User: What is the target?

Model: It is a MalT-like TPR region domain-containing protein from Actinomycetes, possibly just one domain of it.

User: Here are the sequences, the binder being an 88-residue minibinder.

Target: MQLYGQQAKAYARMGKPEEVRQALDNGSALLDRLPFPDRPDNHFVVDPDKWDFYAMDTYRIVGEDQLAQRNAEEVIRRGVNPEGVPLSPMRIAEAELTLAVIAARRGDVEQAEELGMRALQSGRQSRPSLLMVSTELEDELTTYGTDAGRDFRELLAEVKRNP

Starting binder: GDFDDDDDDDDEEYQELYEIAAKRIEKLITDLAEENGVSREELVFLIVVFWHYFDDLFEEADDLDDAEEILERVLQSIEELFDELRRR

Where does it sit?

Model: Its second helix lies across the target's Trp51, Tyr54, Thr58 and the loop carrying His43 and Phe44, while its first meets target Pro128 and Met132. All structures and binding effects here are model predictions, so experiments might disagree.

User: Binder Ala22 touches target Met132, Phe45 touches target Leu24 and Trp51, and Val49 and Phe50 touch target Phe44. Evaluate A22R/F45H/V49E/F50Y: better, worse or equivalent?

Model: A far worse binder, by prediction, with no reliable placement. Adding polarity to these hydrophobic contacts is a likely cause.

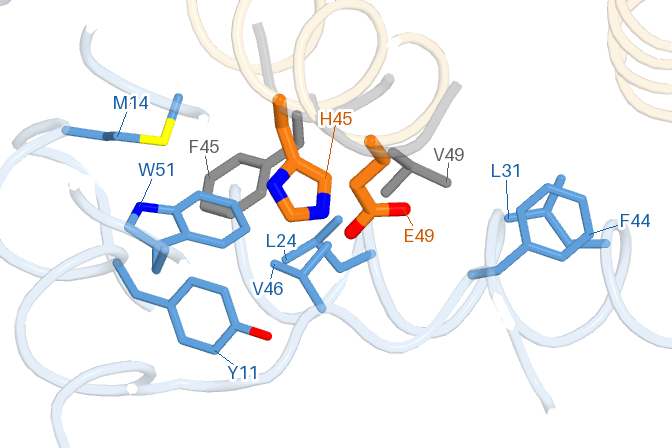
F45H/V49E overlaid on the parent's pose near target Leu24, Phe44 and Trp51, with old side chains gray, new ones orange and target residues blue. The close-ups each come from a single predicted structure, whose polar contacts are dashed; some don't hold up in repeat predictions, and the text doesn't count them.

User: Binder Gln15 hydrogen-bonds to the backbone of target Pro128; Tyr53 contacts target Arg39, His43 and Phe44. Would Q15A/Y53D outcompete the parent sequence, our best so far?

Model: No, it is predicted to lose. The binder shifts, Ala15 loses contact, and Asp53 keeps only target Phe44. Losing the hydrogen bond may contribute.

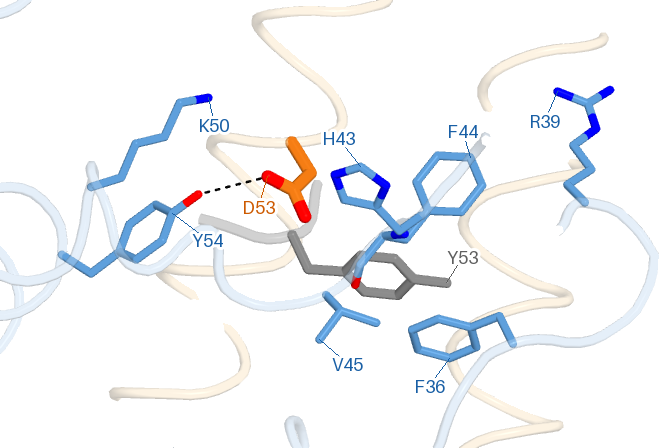
Y53D beside target Arg39, His43 and Phe44.

User: Binder Tyr18 covers target Pro128 and Met132, Val48 meets target Trp51, Tyr54 and Thr58, Phe50 meets target Phe44, and Glu41 has no steady partner. Would Y18H/E41V/V48Y/F50R bind better or worse?

Model: Far worse in the model, which finds no convincing pose. Tyrosine may crowd position 48, and arginine may suit the aromatic patch poorly.

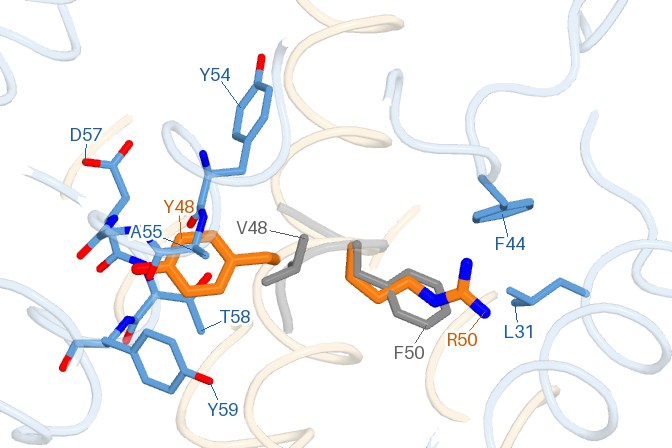
V48Y/F50R overlaid on the parent's pose near target Phe44, Tyr54 and Thr58.

User: Binder Gln15 bonds to target Pro128, Asp55 bonds to target Tyr54, Phe50 touches target Phe44, and Glu42 is free. Tell me whether Q15W/E42W/F50I/D55Y affects binding.

Model: It seems to: predicted binding weakens sharply. Trp42 reaches target Leu30, but the binder moves, Ile50 loses contact, and both hydrogen bonds vanish. Added bulk apparently cannot replace them.

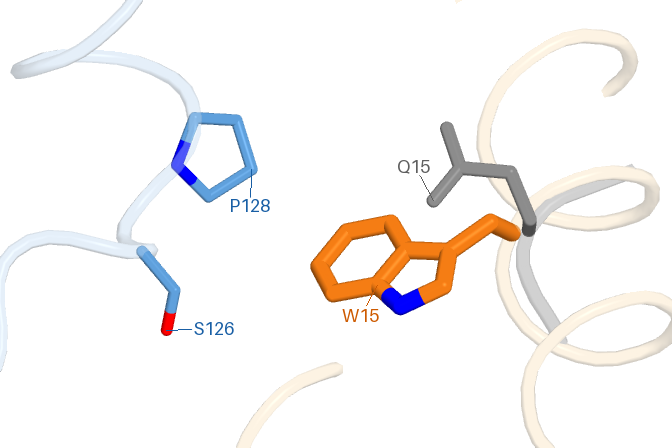
Q15W near target Ser126 and Pro128, with the old binder overlaid on the new pose.

User: Binder Ile47 and Val48 both rest on target Thr58, Val48 also on target Trp51 and Tyr54. Would I47L/V48I be expected to raise or lower binding?

Model: Raise it, most likely. Both keep their contacts, and Ile48 adds target Ala55, perhaps filling the hollow better with its extra carbon. This becomes the parent sequence.

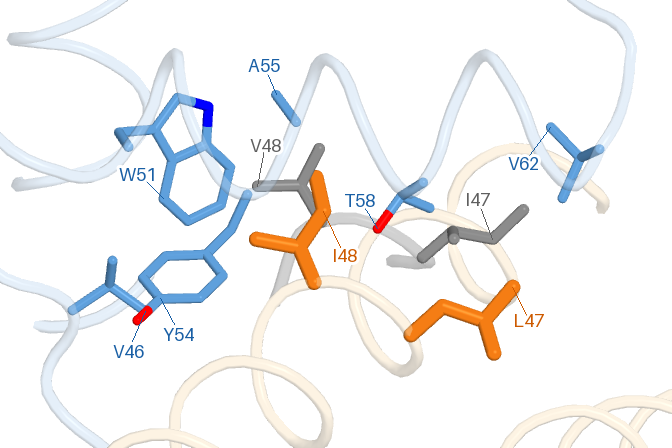
I47L/V48I against target Trp51, Tyr54, Ala55 and Thr58.

User: Binder Tyr18 covers target Pro128, Ser129 and Met132; His52 bonds to the backbone of target His43 and touches target Val46 and Tyr54. How do you rate Y18I/H52N?

Model: As a much worse predicted binder. The pose changes, Ile18 disengages, and Asn52 retains only target Tyr54. The smaller side chains probably leave gaps.

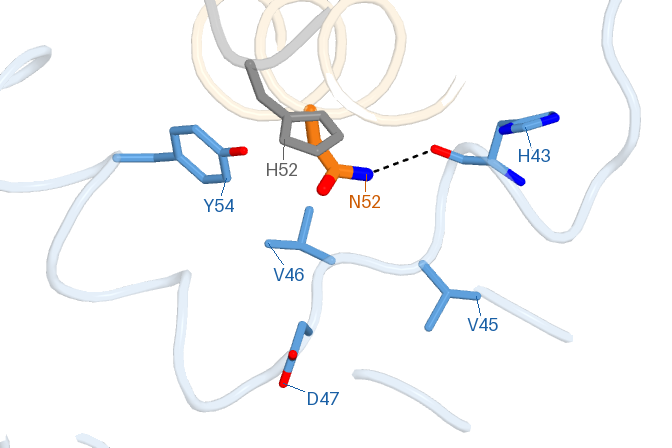
H52N near target His43, Val46 and Tyr54.

User: Binder Glu19 touches target Met132, and Phe45 touches target Trp51. Would E19L/F45Y outcompete the parent sequence?

Model: No, the model expects it to lose. Leu19 keeps its contact, and Tyr45 adds target Leu24, Gly27 and Leu31. Binder Gln15 loses its hydrogen bond, which may matter, but neither mutation can be singled out.

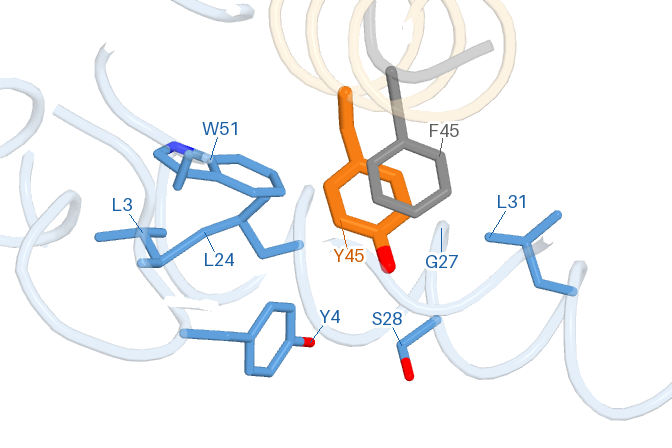
F45Y among target Leu24, Gly27, Leu31 and Trp51.

User: Binder Glu42 meets target Asn26, Phe50 meets target Phe44, Phe58 grazes target Pro128, and Arg88 lies against target Arg33. Would E42N/F50D/F58N/R88Q bind better or worse?

Model: Much worse, according to the prediction, with no dependable pose. Making both phenylalanines polar could undermine the interface or the binder's own fold.

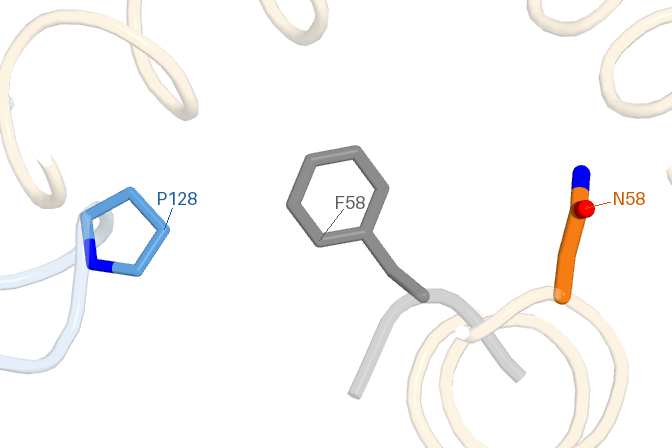
F58N overlaid on the parent's pose near target Pro128.

User: Binder Glu26 touches target Ile61, while Ile70 has no lasting target contact. Does E26R/I70V affect binding?

Model: It seems to: modelled binding improves, making this the parent sequence. Arg26 keeps target Ile61, Val70 remains uninvolved, and binder Asp56 gains a salt bridge with target Lys50. Yet Arg26 nears the like-charged target Arg60, so the contacts don't clearly explain the gain.

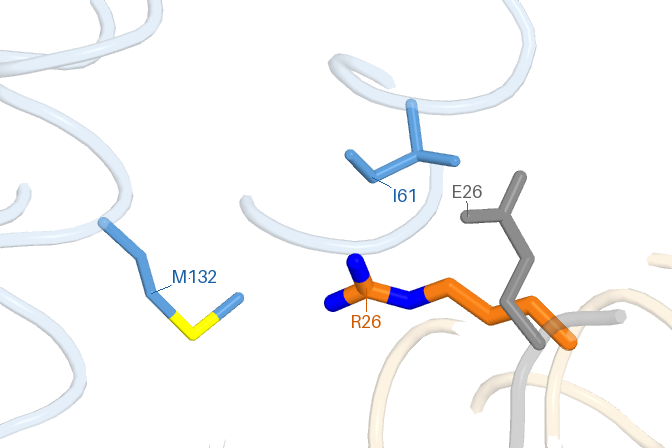
E26R near target Ile61 and Met132.

User: Binder His52 contacts target Val46 and Tyr54; Leu81 contacts target Leu34. Should H52M/L81V raise or lower binding?

Model: Neither; predicted binding is about unchanged, so the parent stays. Both retain their partners, and Met52 adds target Trp51, suggesting a flexible hydrophobic chain can replace the ring.

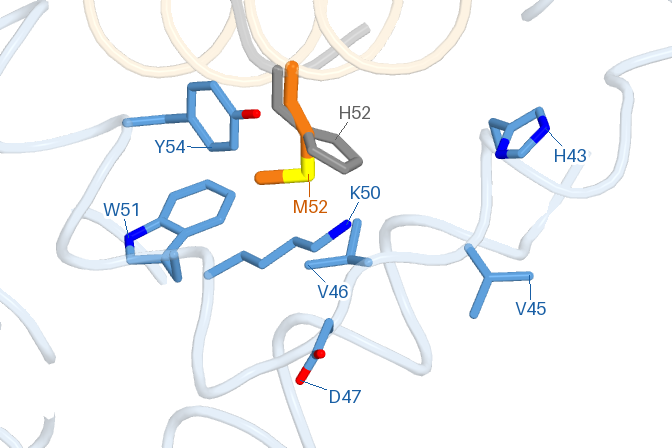
H52M beside target Val46, Trp51 and Tyr54.

User: Binder Glu41 touches target Ala23, and Leu85 touches target Leu30. Evaluate E41V/L85R.

Model: A far worse binder, as computed. Val41 adds target Val20 and Arg85 keeps target Leu30, but the binder shifts and its Gln15 detaches. A charge against leucine may be unfavorable.

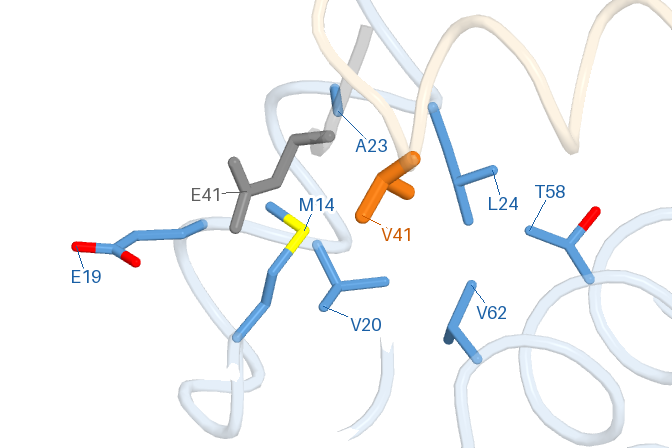
E41V near target Val20 and Ala23.

User: Binder Glu42 meets target Asn26, Val44 meets target Tyr59, Phe45 meets target Gly27, Leu31 and Trp51, and the binder's own Trp51 meets target Tyr54. Would E42Q/V44T/F45L/W51V outcompete the parent sequence?

Model: No, it is expected to lose. Gln42 moves to target Leu30, Thr44 adds target Thr58, and Val51 keeps target Tyr54. Leu45 holds only target Trp51, so reduced packing there is one possible cause.

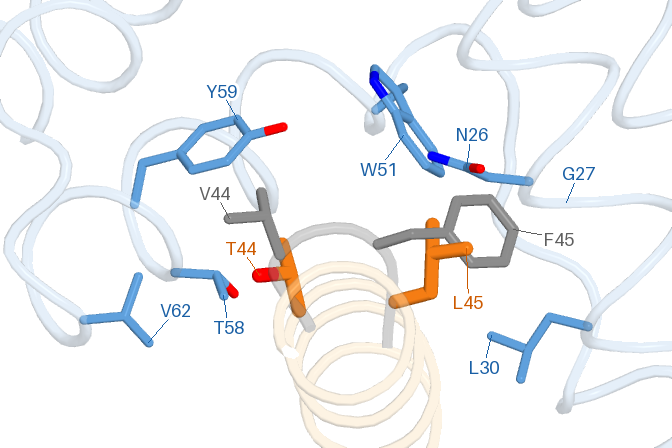
F45L/V44T near target Trp51, Thr58 and Tyr59.

User: Binder Asp56 pairs with target Lys50; Glu80 has no steady partner. Would D56E/E80K bind better or worse?

Model: Neither; the predictions are about level, and the parent stays. Glu56 keeps the salt bridge and hydrogen-bonds to target His43 and Tyr54, while Lys80 just brushes target Leu34 and Pro35. Either acid seems acceptable at 56.

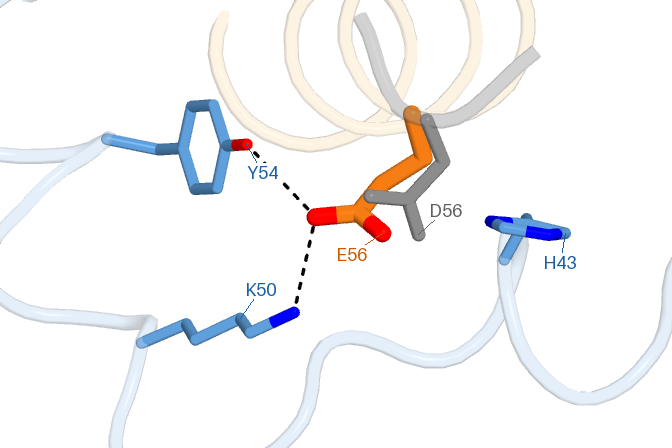
D56E with target His43, Lys50 and Tyr54.

User: Binder Gln15 bonds to target Pro128 and touches target Leu131; Asp56 pairs with target Lys50. Tell me whether Q15L/D56Y changes binding.

Model: It seems to: computed binding weakens. Leu15 preserves the packing and Tyr56 leans on target His43, but the hydrogen bond and salt bridge disappear, plausibly explaining the drop.

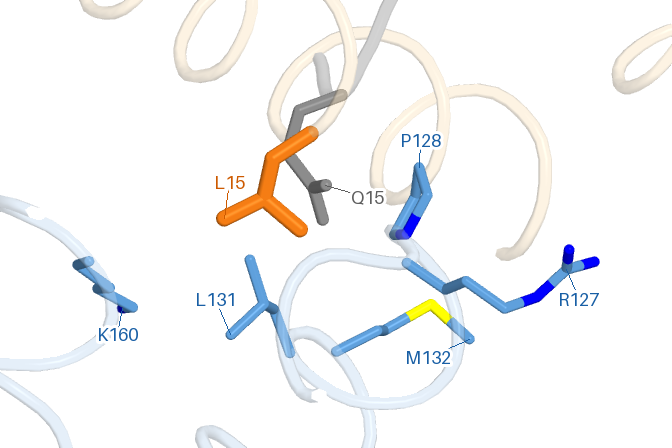
Q15L beside target Pro128 and Leu131.

User: Binder Glu19 touches target Met132, Arg26 touches target Ile61, Phe45 touches target Gly27, Leu31 and Trp51, and His52 touches target Val46 and Tyr54. Would you expect E19I/R26V/F45A/H52M to raise or lower binding?

Model: Lower it, most likely. The pose shifts; Ile19 and Val26 keep those partners, Met52 meets target Lys50, Trp51 and Tyr54, and Ala45 scarcely reaches target Trp51. Since H52M was tolerated earlier, the missing ring at 45 is a stronger suspect.

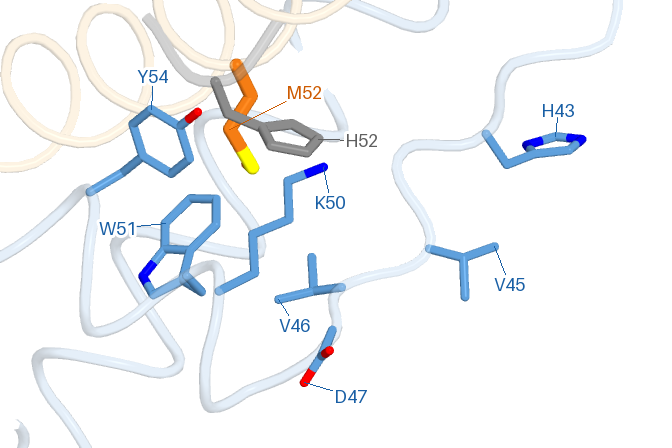
H52M near target Lys50, Trp51 and Tyr54.

User: Binder Phe45 contacts target Gly27, Leu31 and Trp51. Binder Trp51 meets target Tyr54, Tyr53 meets target His43 and Phe44, and Leu81 meets target Leu34. Is F45Y/W51K/Y53D/L81V better, worse or equivalent?

Model: A better binder, by prediction, and the new parent sequence. Tyr45 contacts target Leu30, Leu34, Phe36 and Trp51, while Val81 meets target Pro35 and Phe36. Lys51 forms a salt bridge with target Asp57; Asp53 forms one with target Arg39 and bonds to the backbone of target His43. Charge matching plausibly helps, but F45Y and Y53D also appear in losing mutants, so context seems to matter.

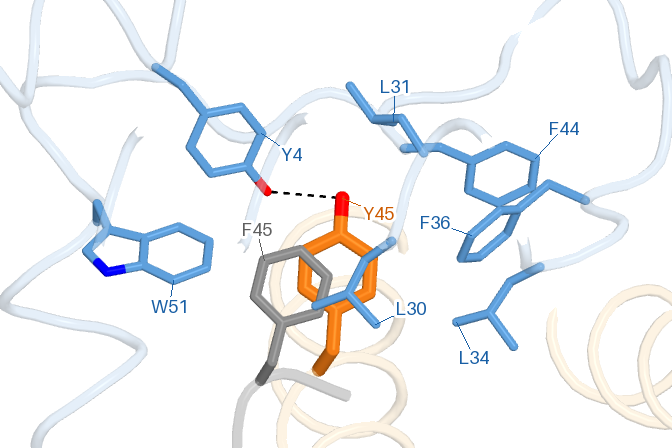
F45Y among target Leu30, Leu34, Phe36 and Trp51.

User: Which design is best overall?

Model: That last mutant, carrying E26R/F45Y/I47L/V48I/W51K/Y53D/I70V/L81V. It has a confidently modelled interface and is predicted to bind far better than the start.

Its sequence: GDFDDDDDDDDEEYQELYEIAAKRIRKLITDLAEENGVSREELVYLLIVFKHDFDDLFEEADDLDDAEEVLERVLQSIEEVFDELRRR

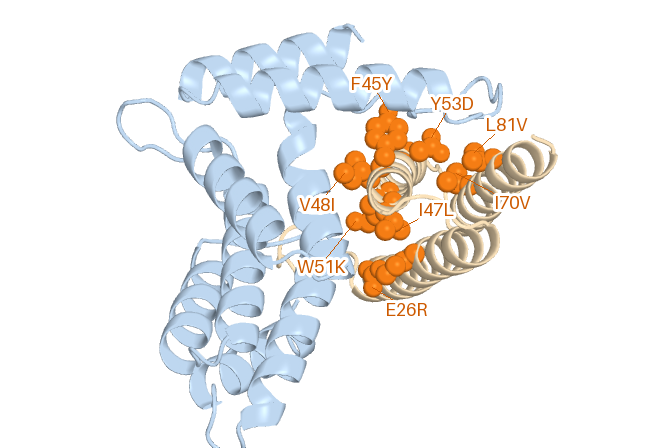
The final complex, with the target pale blue, the binder pale orange and mutated side chains as orange spheres.

User: What does this target want from a binder?

Model: The predictions favor a hydrophobic center on the binder's second helix: an aromatic at 45, Leu47 and Ile48 against target Thr58, and Val49 and Phe50 against target Phe36 and Phe44. Position 52 takes histidine or methionine beside target Tyr54.

Around that center, they favor complementary charges: binder Lys51 for target Asp57, Asp53 for target Arg39, and an acid at 56 for target Lys50. On the first helix, they favor Gln15 for its hydrogen bond and Tyr18 for covering target Pro128 and Met132.

Avoid replacing binder Gln15, Tyr18 or Phe50, shrinking position 45, or putting charges on hydrophobic contacts such as 49 and 85. Because every mutant combines mutations, each single-position preference remains an inference.